# Tuning an antibody Fv against a Bacillus DUF3903 protein

The target, a DUF3903 domain-containing protein from Bacillus (possibly one domain of it): MIHRYEIEFSIMYGGKVTNLQSTIIPASSLEEANEKLQSEVKRRLGTCRVKIDTASLCSSEDGRYIIEPK

The starting antibody Fv: VH: EVQLVESGGGLVQPGGSLRLSCAASGFFVAFNVMHWVRQAPGKGLEWVASINLLVDSTYYADSVKGRFTISADTSKNTAYLQMNSLRAEDTAVYYCARFGSIVSPKTPDYWGQGTLVTVSS VL: DIQMTQSPSSLSASVGDRVTITCRASQSIYSYLAWYQQKPGKAPKLLIYSASKLQSGVPSRFSGSRSGTDFTLTISSLQPEDFATYYCQQSFSSLYTFGQGTKVEIK

Structure prediction before any mutation:
């Protein structure tokens, strides 16, 4: 089952920290969403650190497994 | 610090094509969902398209599906909207946007100033 | 597609009035609903996220509520700077549908 996860994060790259960013990642779990984010950032930027500020379930594309944010 | 700057609007005949650009600074287009939203003169906002390069997904409004293509060039940190088979009803100001967090106030919306596309014979 | 139906399409009001704008979703969107304000020649400005939560820097006279698929934006005491067009937007699906807008004009 695929859900939409929202992850707010910043990236430590080249001695700098980016502004807080928010993206939506379709995944079957929060762990998978985090793995996708970490993997893709590392693939594109190389050596860096992703700092997760918040991560939450937003919605399901099929509507079946919706958990509203608190 | 965050800026979105659209360009590429102009006058075009029905059936023609235009490519809009959205140059971003202050964040990575590669890791954010980028959107195009349009507004016809005197009319409301219409969401048009989005791209999420993290997961290689794109979405389109039915009104543009098959005619418009959203894309991005990560080396230029720029999103694009290729508009083909343009019609008079596509006349609008086109905004690019990065919507903020759905669930928190920490990541706000960012919108460009818009670029005008006029489709007229 | 999720349709968002706003009412009224326009309204006239005086400074100090309580103004209520409604938006109905064609299906359940839970609380994934935003309210935007737009003034002529400007990009939209986010007022309310998650149906009822006030965005940073937005005056407390703005509030939002949800009852099922019905959503309400309320301005408790209208100010001169609040004359604008207001839009709801759903973020439940990846299609991000806007309502058609409500224009608030000076009476």
């Amino acid at each position: 089952m695929i859900h939409r996860y929202e992850i707010e994060f910043s990236i430590m790259y080249g001695g700098k920290v980016t502004n807080l960013q928010s993206t939506i990642i379709p995944a079957s779990s929060l762990e998978e969403a985090n793995e996708k984010l970490q993997s893709e950032v590392k693939r594109r930027l190389g050596t860096c650190r992703v700092k997760i500020d918040t991560a939450s379930l937003c919605s399901s594309e099929d509507g079946r497994y919706i958990i509203e944010p608190k | 610090e965050v800026q979105l700057v659209e360009s590429g609007g102009g006058l075009v005949q029905p059936g023609g094509s235009l490519r809009l650009s959205c140059a971003a600074s202050g964040f990575f287009v590669a890791f954010n969902v980028m959107h195009w939203v349009r507004q016809a003169p005197g009319k409301g906002l219409e969401w048009v398209a989005s791209i999420n390069l993290l997961v290689d997904s794109t979405y389109y409004a039915d009104s543009v599906k098959g005619r418009f293509t959203i894309s991005a060039d990560t080396s230029k940190n720029t999103a694009y909207l290729q508009m083909n088979s343009l019609r008079a009803e596509d006349t609008a100001v086109y905004y690019c946007a990065r919507f903020g967090s759905i669930v928190s106030p920490k990541t706000p919306d960012y919108w460009g100033q818009g670029t005008l596309v006029t489709v007229s014979s | 597609d999720i349709q968002m139906t706003q009412s009224p399409s326009s309204l006239s009001a005086s400074v100090g009035d309580r103004v209520t704008i409604t938006c109905r979703a064609s299906q359940s969107i839970y609380s994934y609903l935003a309210w935007y304000q737009q003034k002529p020649g400007k990009a939209p400005k986010l007022l309310i996220y998650s149906a009822s939560k006030l965005q940073s820097g937005v005056p407390s006279r703005f509030s939002g509520s949800r009852s099922g698929t019905d959503f309400t934006l309320t301005i408790s005491s209208l100010q001169p700077e609040d004359f604008a067009t207001y839009y709801c937007q759903q973020s439940f699906s990846s299609l991000y549908t806007f309502g058609q807008g409500t224009k608030v004009e000076i009476k």

The site includes target strands bearing charged Arg4, Glu6 and Glu8, nonpolar Phe9 and Ile11, the stretch from Gln21 to Pro26, and Cys58. A helix contributes Leu37, Glu40, Val41, Arg44 and Leu45, and loops add residues such as Thr18 and Ile66.

Antibody residues are marked heavy or light, and unmarked residues belong to the target. Numbering is sequential along each chain. All structures and binding effects here are computed predictions, not laboratory measurements.

## 1. Heavy 53 and light 96

Q: How does changing heavy leucine 53 to threonine and light tyrosine 96 to arginine affect the starting design?

A: The pair is predicted to boost binding and becomes the baseline, the design on which further changes are made. In CDR-H2, heavy Leu53 only grazes Arg44, whereas heavy Thr53 hydrogen-bonds to it through backbone and side chain. Light Arg96 gives up the tyrosine's hydrogen bond to Arg4. A hydroxyl suits arginine and may explain the gain, but neither change is isolated.

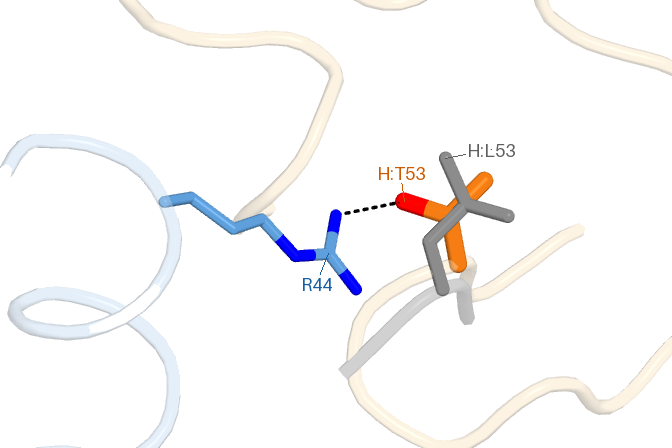
Heavy leucine 53 to threonine beside Arg44, with the old side chain gray, the new one orange and the target blue. These views use one predicted model apiece and draw its polar contacts as dashes; the text counts only contacts that most of the models share.

## 2. Heavy 27 and 31

Q: What follows from changing heavy phenylalanines 27 and 31 to histidine?

A: The design is far inferior by the score. In the baseline, heavy Phe27 merely brushes Gln21, but heavy Phe31 nestles among Phe9, Ile11, Val41, Arg44 and Leu45. Smaller, more polar histidine may suit that largely hydrophobic patch poorly, although the variant cannot be placed reliably enough to check.

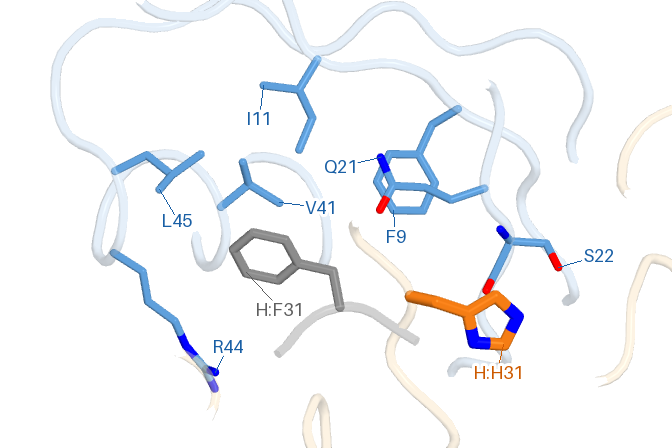
Heavy phenylalanine 31 to histidine, overlaid on the baseline pose near Phe9, Ile11, Val41 and Leu45.

## 3. Heavy 99 and light 93

Q: What about heavy phenylalanine 99 to tryptophan with light serine 93 to isoleucine?

A: This design is predicted to bind more weakly. Both positions stay marginal despite the added bulk, heavy Trp99 near Ser22 and light Ile93 near Arg4. Light Tyr30 loses its packing on Ile66 while heavy Leu54 and heavy Ile102 gain packing, so the contacts offer no clear explanation.

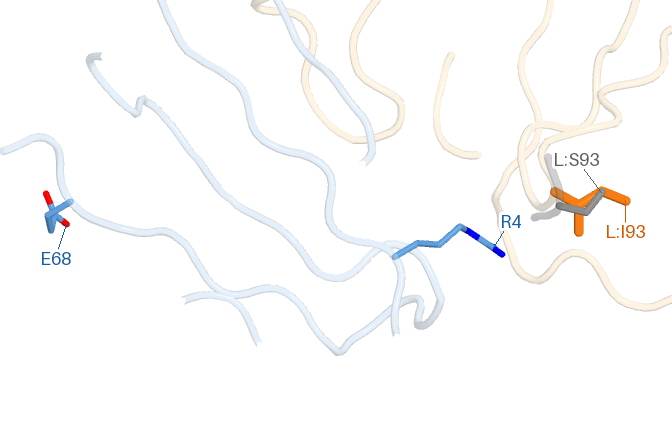
Light serine 93 to isoleucine, with Arg4 and Glu68.

## 4. Heavy 55 and light 92

Q: How do heavy valine 55 to arginine and light phenylalanine 92 to tryptophan fare?

A: They are predicted to diminish binding. Heavy Arg55 rests on Pro26 as the valine does, but light Trp92 loses the phenylalanine's contact with Ile66 and backbone hydrogen bond to Arg4. Despite some gains in CDR-H1, CDR-H2 also loses hydrogen bonds to Ile24 and Arg44. Either larger side chain could be shifting the fit.

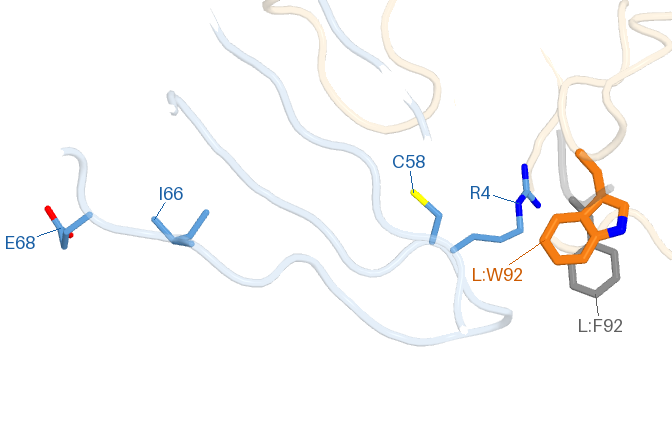
Light phenylalanine 92 to tryptophan, with Arg4, Cys58, Ile66 and Glu68.

## 5. Heavy 55 and 98

Q: What is the effect of heavy valine 55 to alanine plus heavy arginine 98 to histidine?

A: The result is inferior by the score. Heavy Ala55 keeps the Pro26 contact, and heavy His98 hydrogen-bonds to the Ser22 backbone, whereas the arginine only skims Leu20 and Gln21. However, heavy Thr53 loses its bonds to Arg44, which may outweigh the gains.

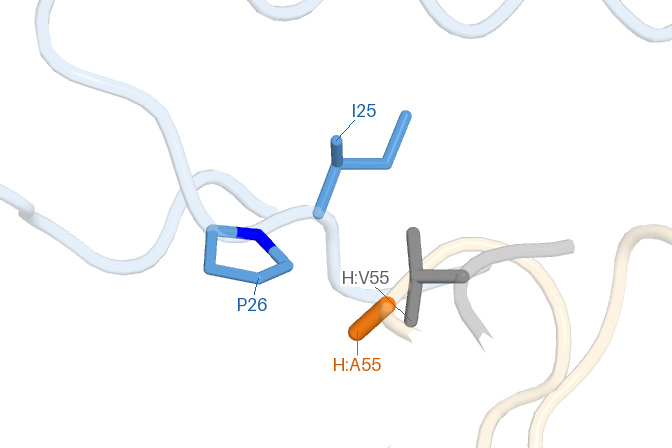
Heavy valine 55 to alanine, with Ile25 and Pro26.

## 6. Heavy 33

Q: What does heavy valine 33 to isoleucine do?

A: It is predicted to boost binding and joins the baseline. The valine hardly reaches Ser22, Thr23 and Ile24, while isoleucine, one carbon larger, packs against Ile24. This lone change earns the credit, probably by closing a small gap between nonpolar side chains.

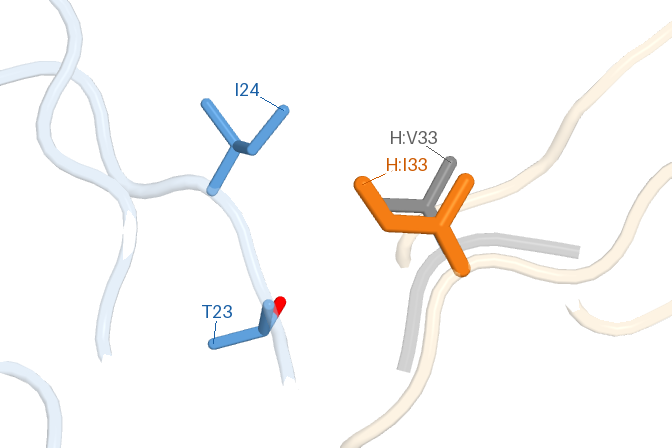
Heavy valine 33 to isoleucine, with Thr23 and Ile24.

## 7. Light 93 and 94

Q: How does light serine 93 to glutamate with light serine 94 to arginine compare?

A: The design is predicted to bind more weakly. Light Glu93, like the serine, scarcely meets Arg4. Light Ser94 hydrogen-bonds to Arg4, and its replacement puts a positive charge beside that positive residue, making repulsion a likely contributor.

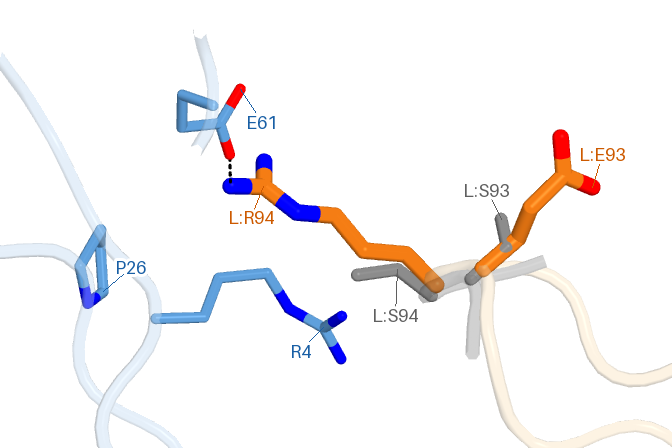
Light serine 93 to glutamate and light serine 94 to arginine, with Arg4, Pro26 and Glu61.

## 8. Heavy 31 and 103

Q: What comes of heavy phenylalanine 31 to tyrosine and heavy valine 103 to leucine?

A: The design is superior by the score, and both changes carry forward. Heavy Tyr31 keeps Phe9, Ile11 and Val41, trading Arg44 and Leu45 for Gln21. In CDR-H3, heavy Val103 has only glancing contacts, but heavy Leu103 packs against Cys58 and makes a backbone hydrogen bond to Glu6. Its longer reach may seat the loop better, though this pair cannot apportion credit.

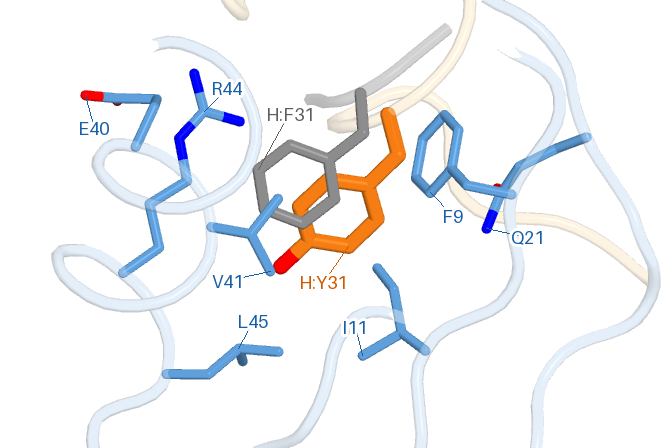
Heavy phenylalanine 31 to tyrosine, with Phe9, Ile11, Gln21, Val41, Arg44 and Leu45.

## 9. Heavy 28 and 103

Q: What happens with heavy phenylalanine 28 to isoleucine and heavy leucine 103 to valine?

A: Together they are predicted to diminish binding. Heavy Ile28 loses the ring's packing on Thr18, and heavy Val103 gives up both Cys58 and the backbone bond to Glu6. Shorter reach at either position could be responsible.

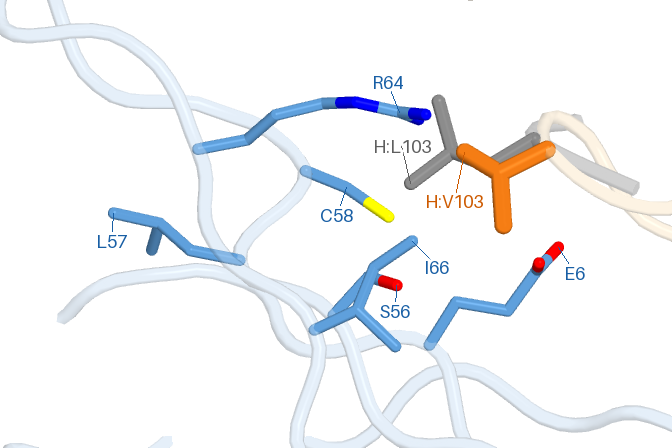
Heavy leucine 103 to valine, with Glu6, Ser56 and Cys58.

## 10. Light 91

Q: How does light serine 91 to tyrosine fare?

A: It is far inferior by the score. The serine makes only faint contact with Arg4, and the variant has no dependable modelled pose. A large ring might crowd the neighbouring antibody loops, but that is conjecture.

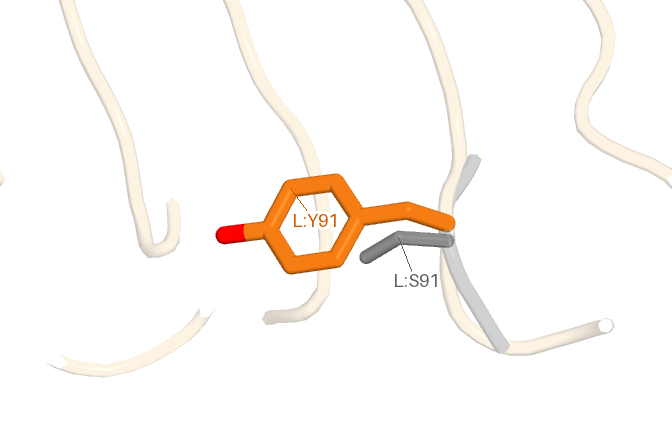
Light serine 91 to tyrosine, with no target residue near enough to draw.

## 11. Heavy 28

Q: What does heavy phenylalanine 28 to isoleucine do alone?

A: The design is predicted to bind more weakly. Packing on Thr18 fades to a graze of Thr18 and Gln21, suggesting that a flat ring covers this spot better than a branched chain. Elsewhere, light Phe92 gains a backbone bond to Ser59, while light Arg96 comes close to the like-charged Arg4.

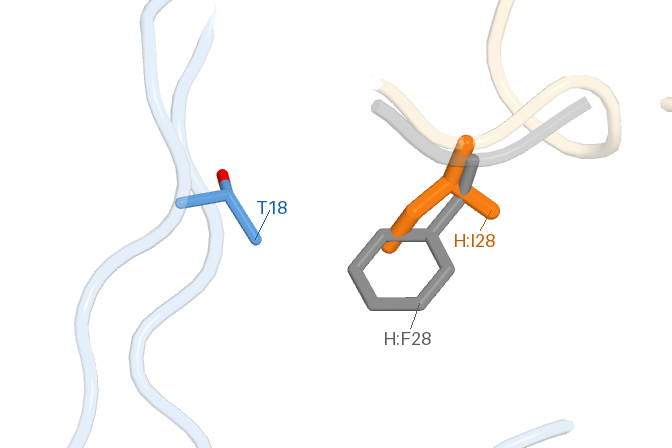
Heavy phenylalanine 28 to isoleucine, with Thr18.

## 12. Heavy 103 and light 92

Q: What about heavy leucine 103 to valine with light phenylalanine 92 to tyrosine?

A: The pair is predicted to diminish binding sharply. Light Tyr92 keeps the backbone bond to Arg4, adds hydrogen bonds to Ser59 and Gly63, and packs against both and Ile66. Heavy Val103 exchanges Glu6 and Cys58 for Pro69, a loss the tyrosine's extra contacts apparently cannot offset.

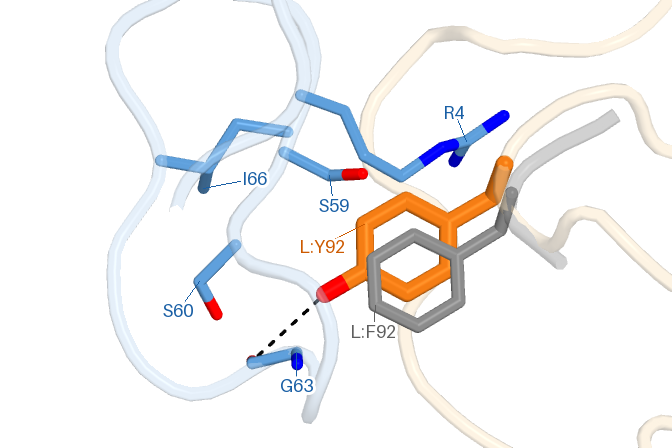
Light phenylalanine 92 to tyrosine, with Arg4, Ser59, Gly63 and Ile66.

## 13. Heavy 103

Q: How does heavy leucine 103 to valine fare by itself?

A: This design is predicted to bind far more weakly. Valine again lies against Pro69, without the Cys58 packing or Glu6 backbone bond. This isolates the value of leucine, which branches farther from the backbone and probably reaches Cys58 more easily. The contacts do not settle why design 9, which includes this change, suffers less.

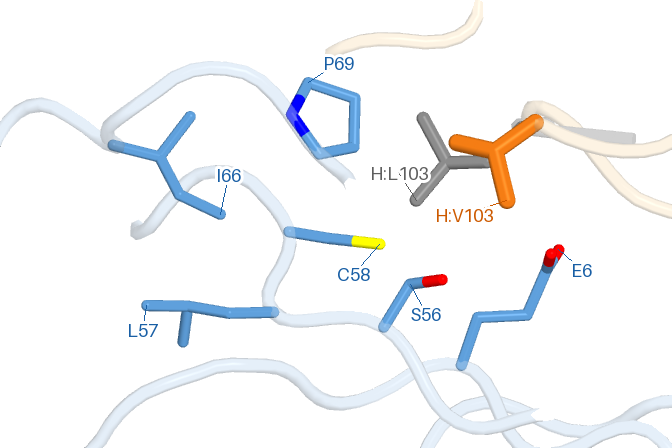
Heavy leucine 103 to valine, with Glu6, Cys58 and Pro69.

## 14. Heavy 31 and 109

Q: What results from heavy tyrosine 31 to phenylalanine plus heavy aspartate 109 to threonine?

A: The design is about level by the score, so the baseline stands. Heavy Phe31 regains Arg44 and Leu45 in place of Gln21, and heavy position 109 has no lasting target contact either way. Heavy Phe28 gains packing as heavy Leu54 loses some. Unless the changes cancel, either ring seems to serve.

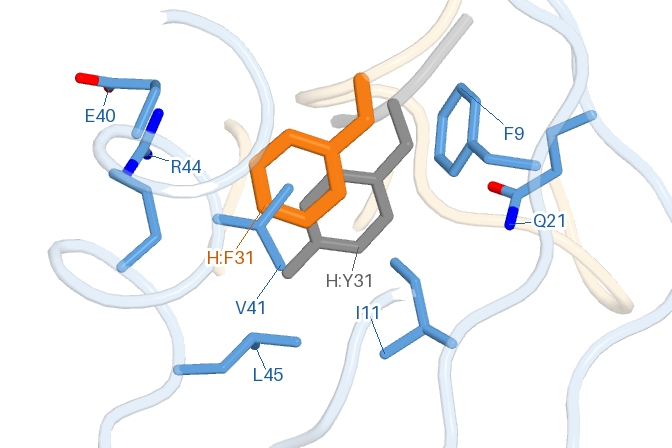
Heavy tyrosine 31 to phenylalanine, with Phe9, Ile11, Gln21, Val41, Arg44 and Leu45.

## 15. Heavy 28 and light 92

Q: How do heavy phenylalanine 28 to isoleucine and light phenylalanine 92 to tyrosine combine?

A: They are predicted to diminish binding. Light Tyr92 again adds hydrogen bonds to Ser59 and the Gly63 backbone, while heavy Ile28 loses its firm contact with Thr18. The outcome resembles design 11, suggesting that tyrosine does not compensate for the missing heavy-chain ring.

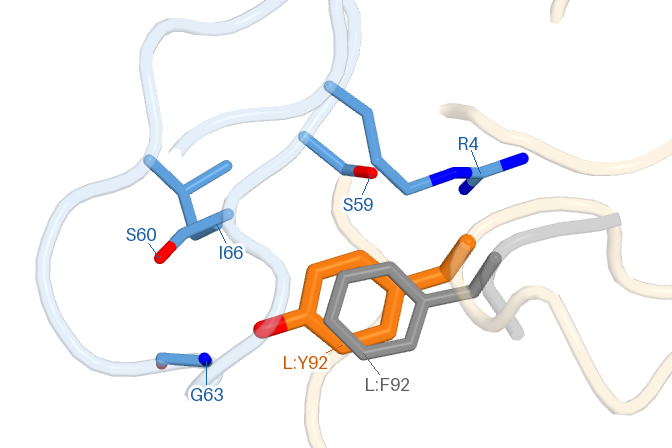
Light phenylalanine 92 to tyrosine, with Arg4, Ser59 and Gly63.

## 16. Heavy 105

Q: What does heavy proline 105 to glycine do?

A: It is far inferior by the score. The proline has no persistent target contact, yet without it the antibody cannot be positioned with confidence. Proline restricts the backbone and glycine frees it, so the change may loosen the shape of CDR-H3.

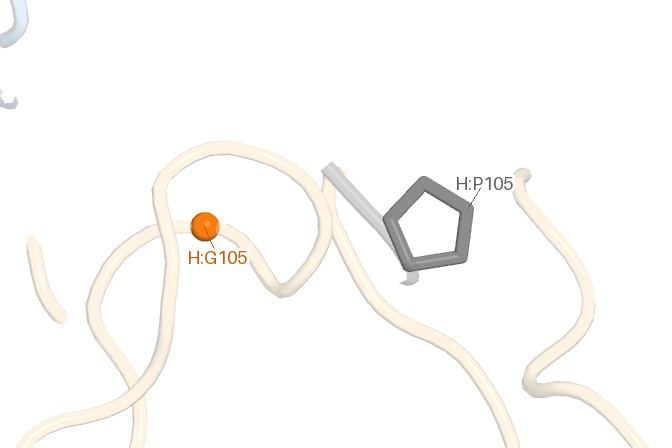
Heavy proline 105 to glycine, overlaid on the baseline pose with no target residue near enough to draw.

## What this target wants

The best overall is design 8: VH: EVQLVESGGGLVQPGGSLRLSCAASGFFVAYNIMHWVRQAPGKGLEWVASINTLVDSTYYADSVKGRFTISADTSKNTAYLQMNSLRAEDTAVYYCARFGSILSPKTPDYWGQGTLVTVSS VL: DIQMTQSPSSLSASVGDRVTITCRASQSIYSYLAWYQQKPGKAPKLLIYSASKLQSGVPSRFSGSRSGTDFTLTISSLQPEDFATYYCQQSFSSLRTFGQGTKVEIK

It carries heavy Tyr31, heavy Ile33, heavy Thr53, heavy Leu103 and light Arg96. It is far superior to the start by the score, and its interface is predicted with moderate confidence.

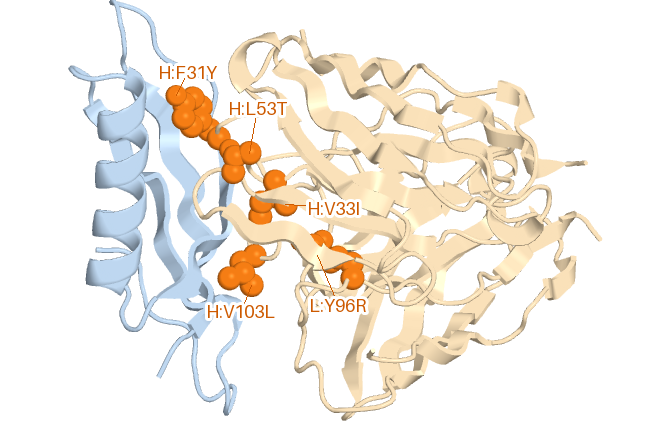
The final complex, with the target pale blue, the antibody pale orange and side chains that differ from the start as orange spheres.

The predictions favor an interface carried mostly by the heavy chain. Single changes support leucine at heavy 103 against Cys58, isoleucine at heavy 33 against Ile24, phenylalanine at heavy 28 on Thr18, and proline at heavy 105. Paired changes suggest, less firmly, phenylalanine or tyrosine at heavy 31 for the hydrophobic patch and threonine at heavy 53 for Arg44.

Untested polar contacts persist around these positions: CDR-H3 hydroxyls bond to Glu6 and Glu8, heavy Lys106 pairs with Asp53, and light Tyr32 bonds to the Cys58 backbone.

The predictions disfavor valine at heavy 103, isoleucine at heavy 28, glycine at heavy 105 and tyrosine at light 91, and probably histidine at heavy 31 and a positive charge at light 94 beside Arg4. They favor preserving the heavy chain's close fit over adding contacts elsewhere at its expense.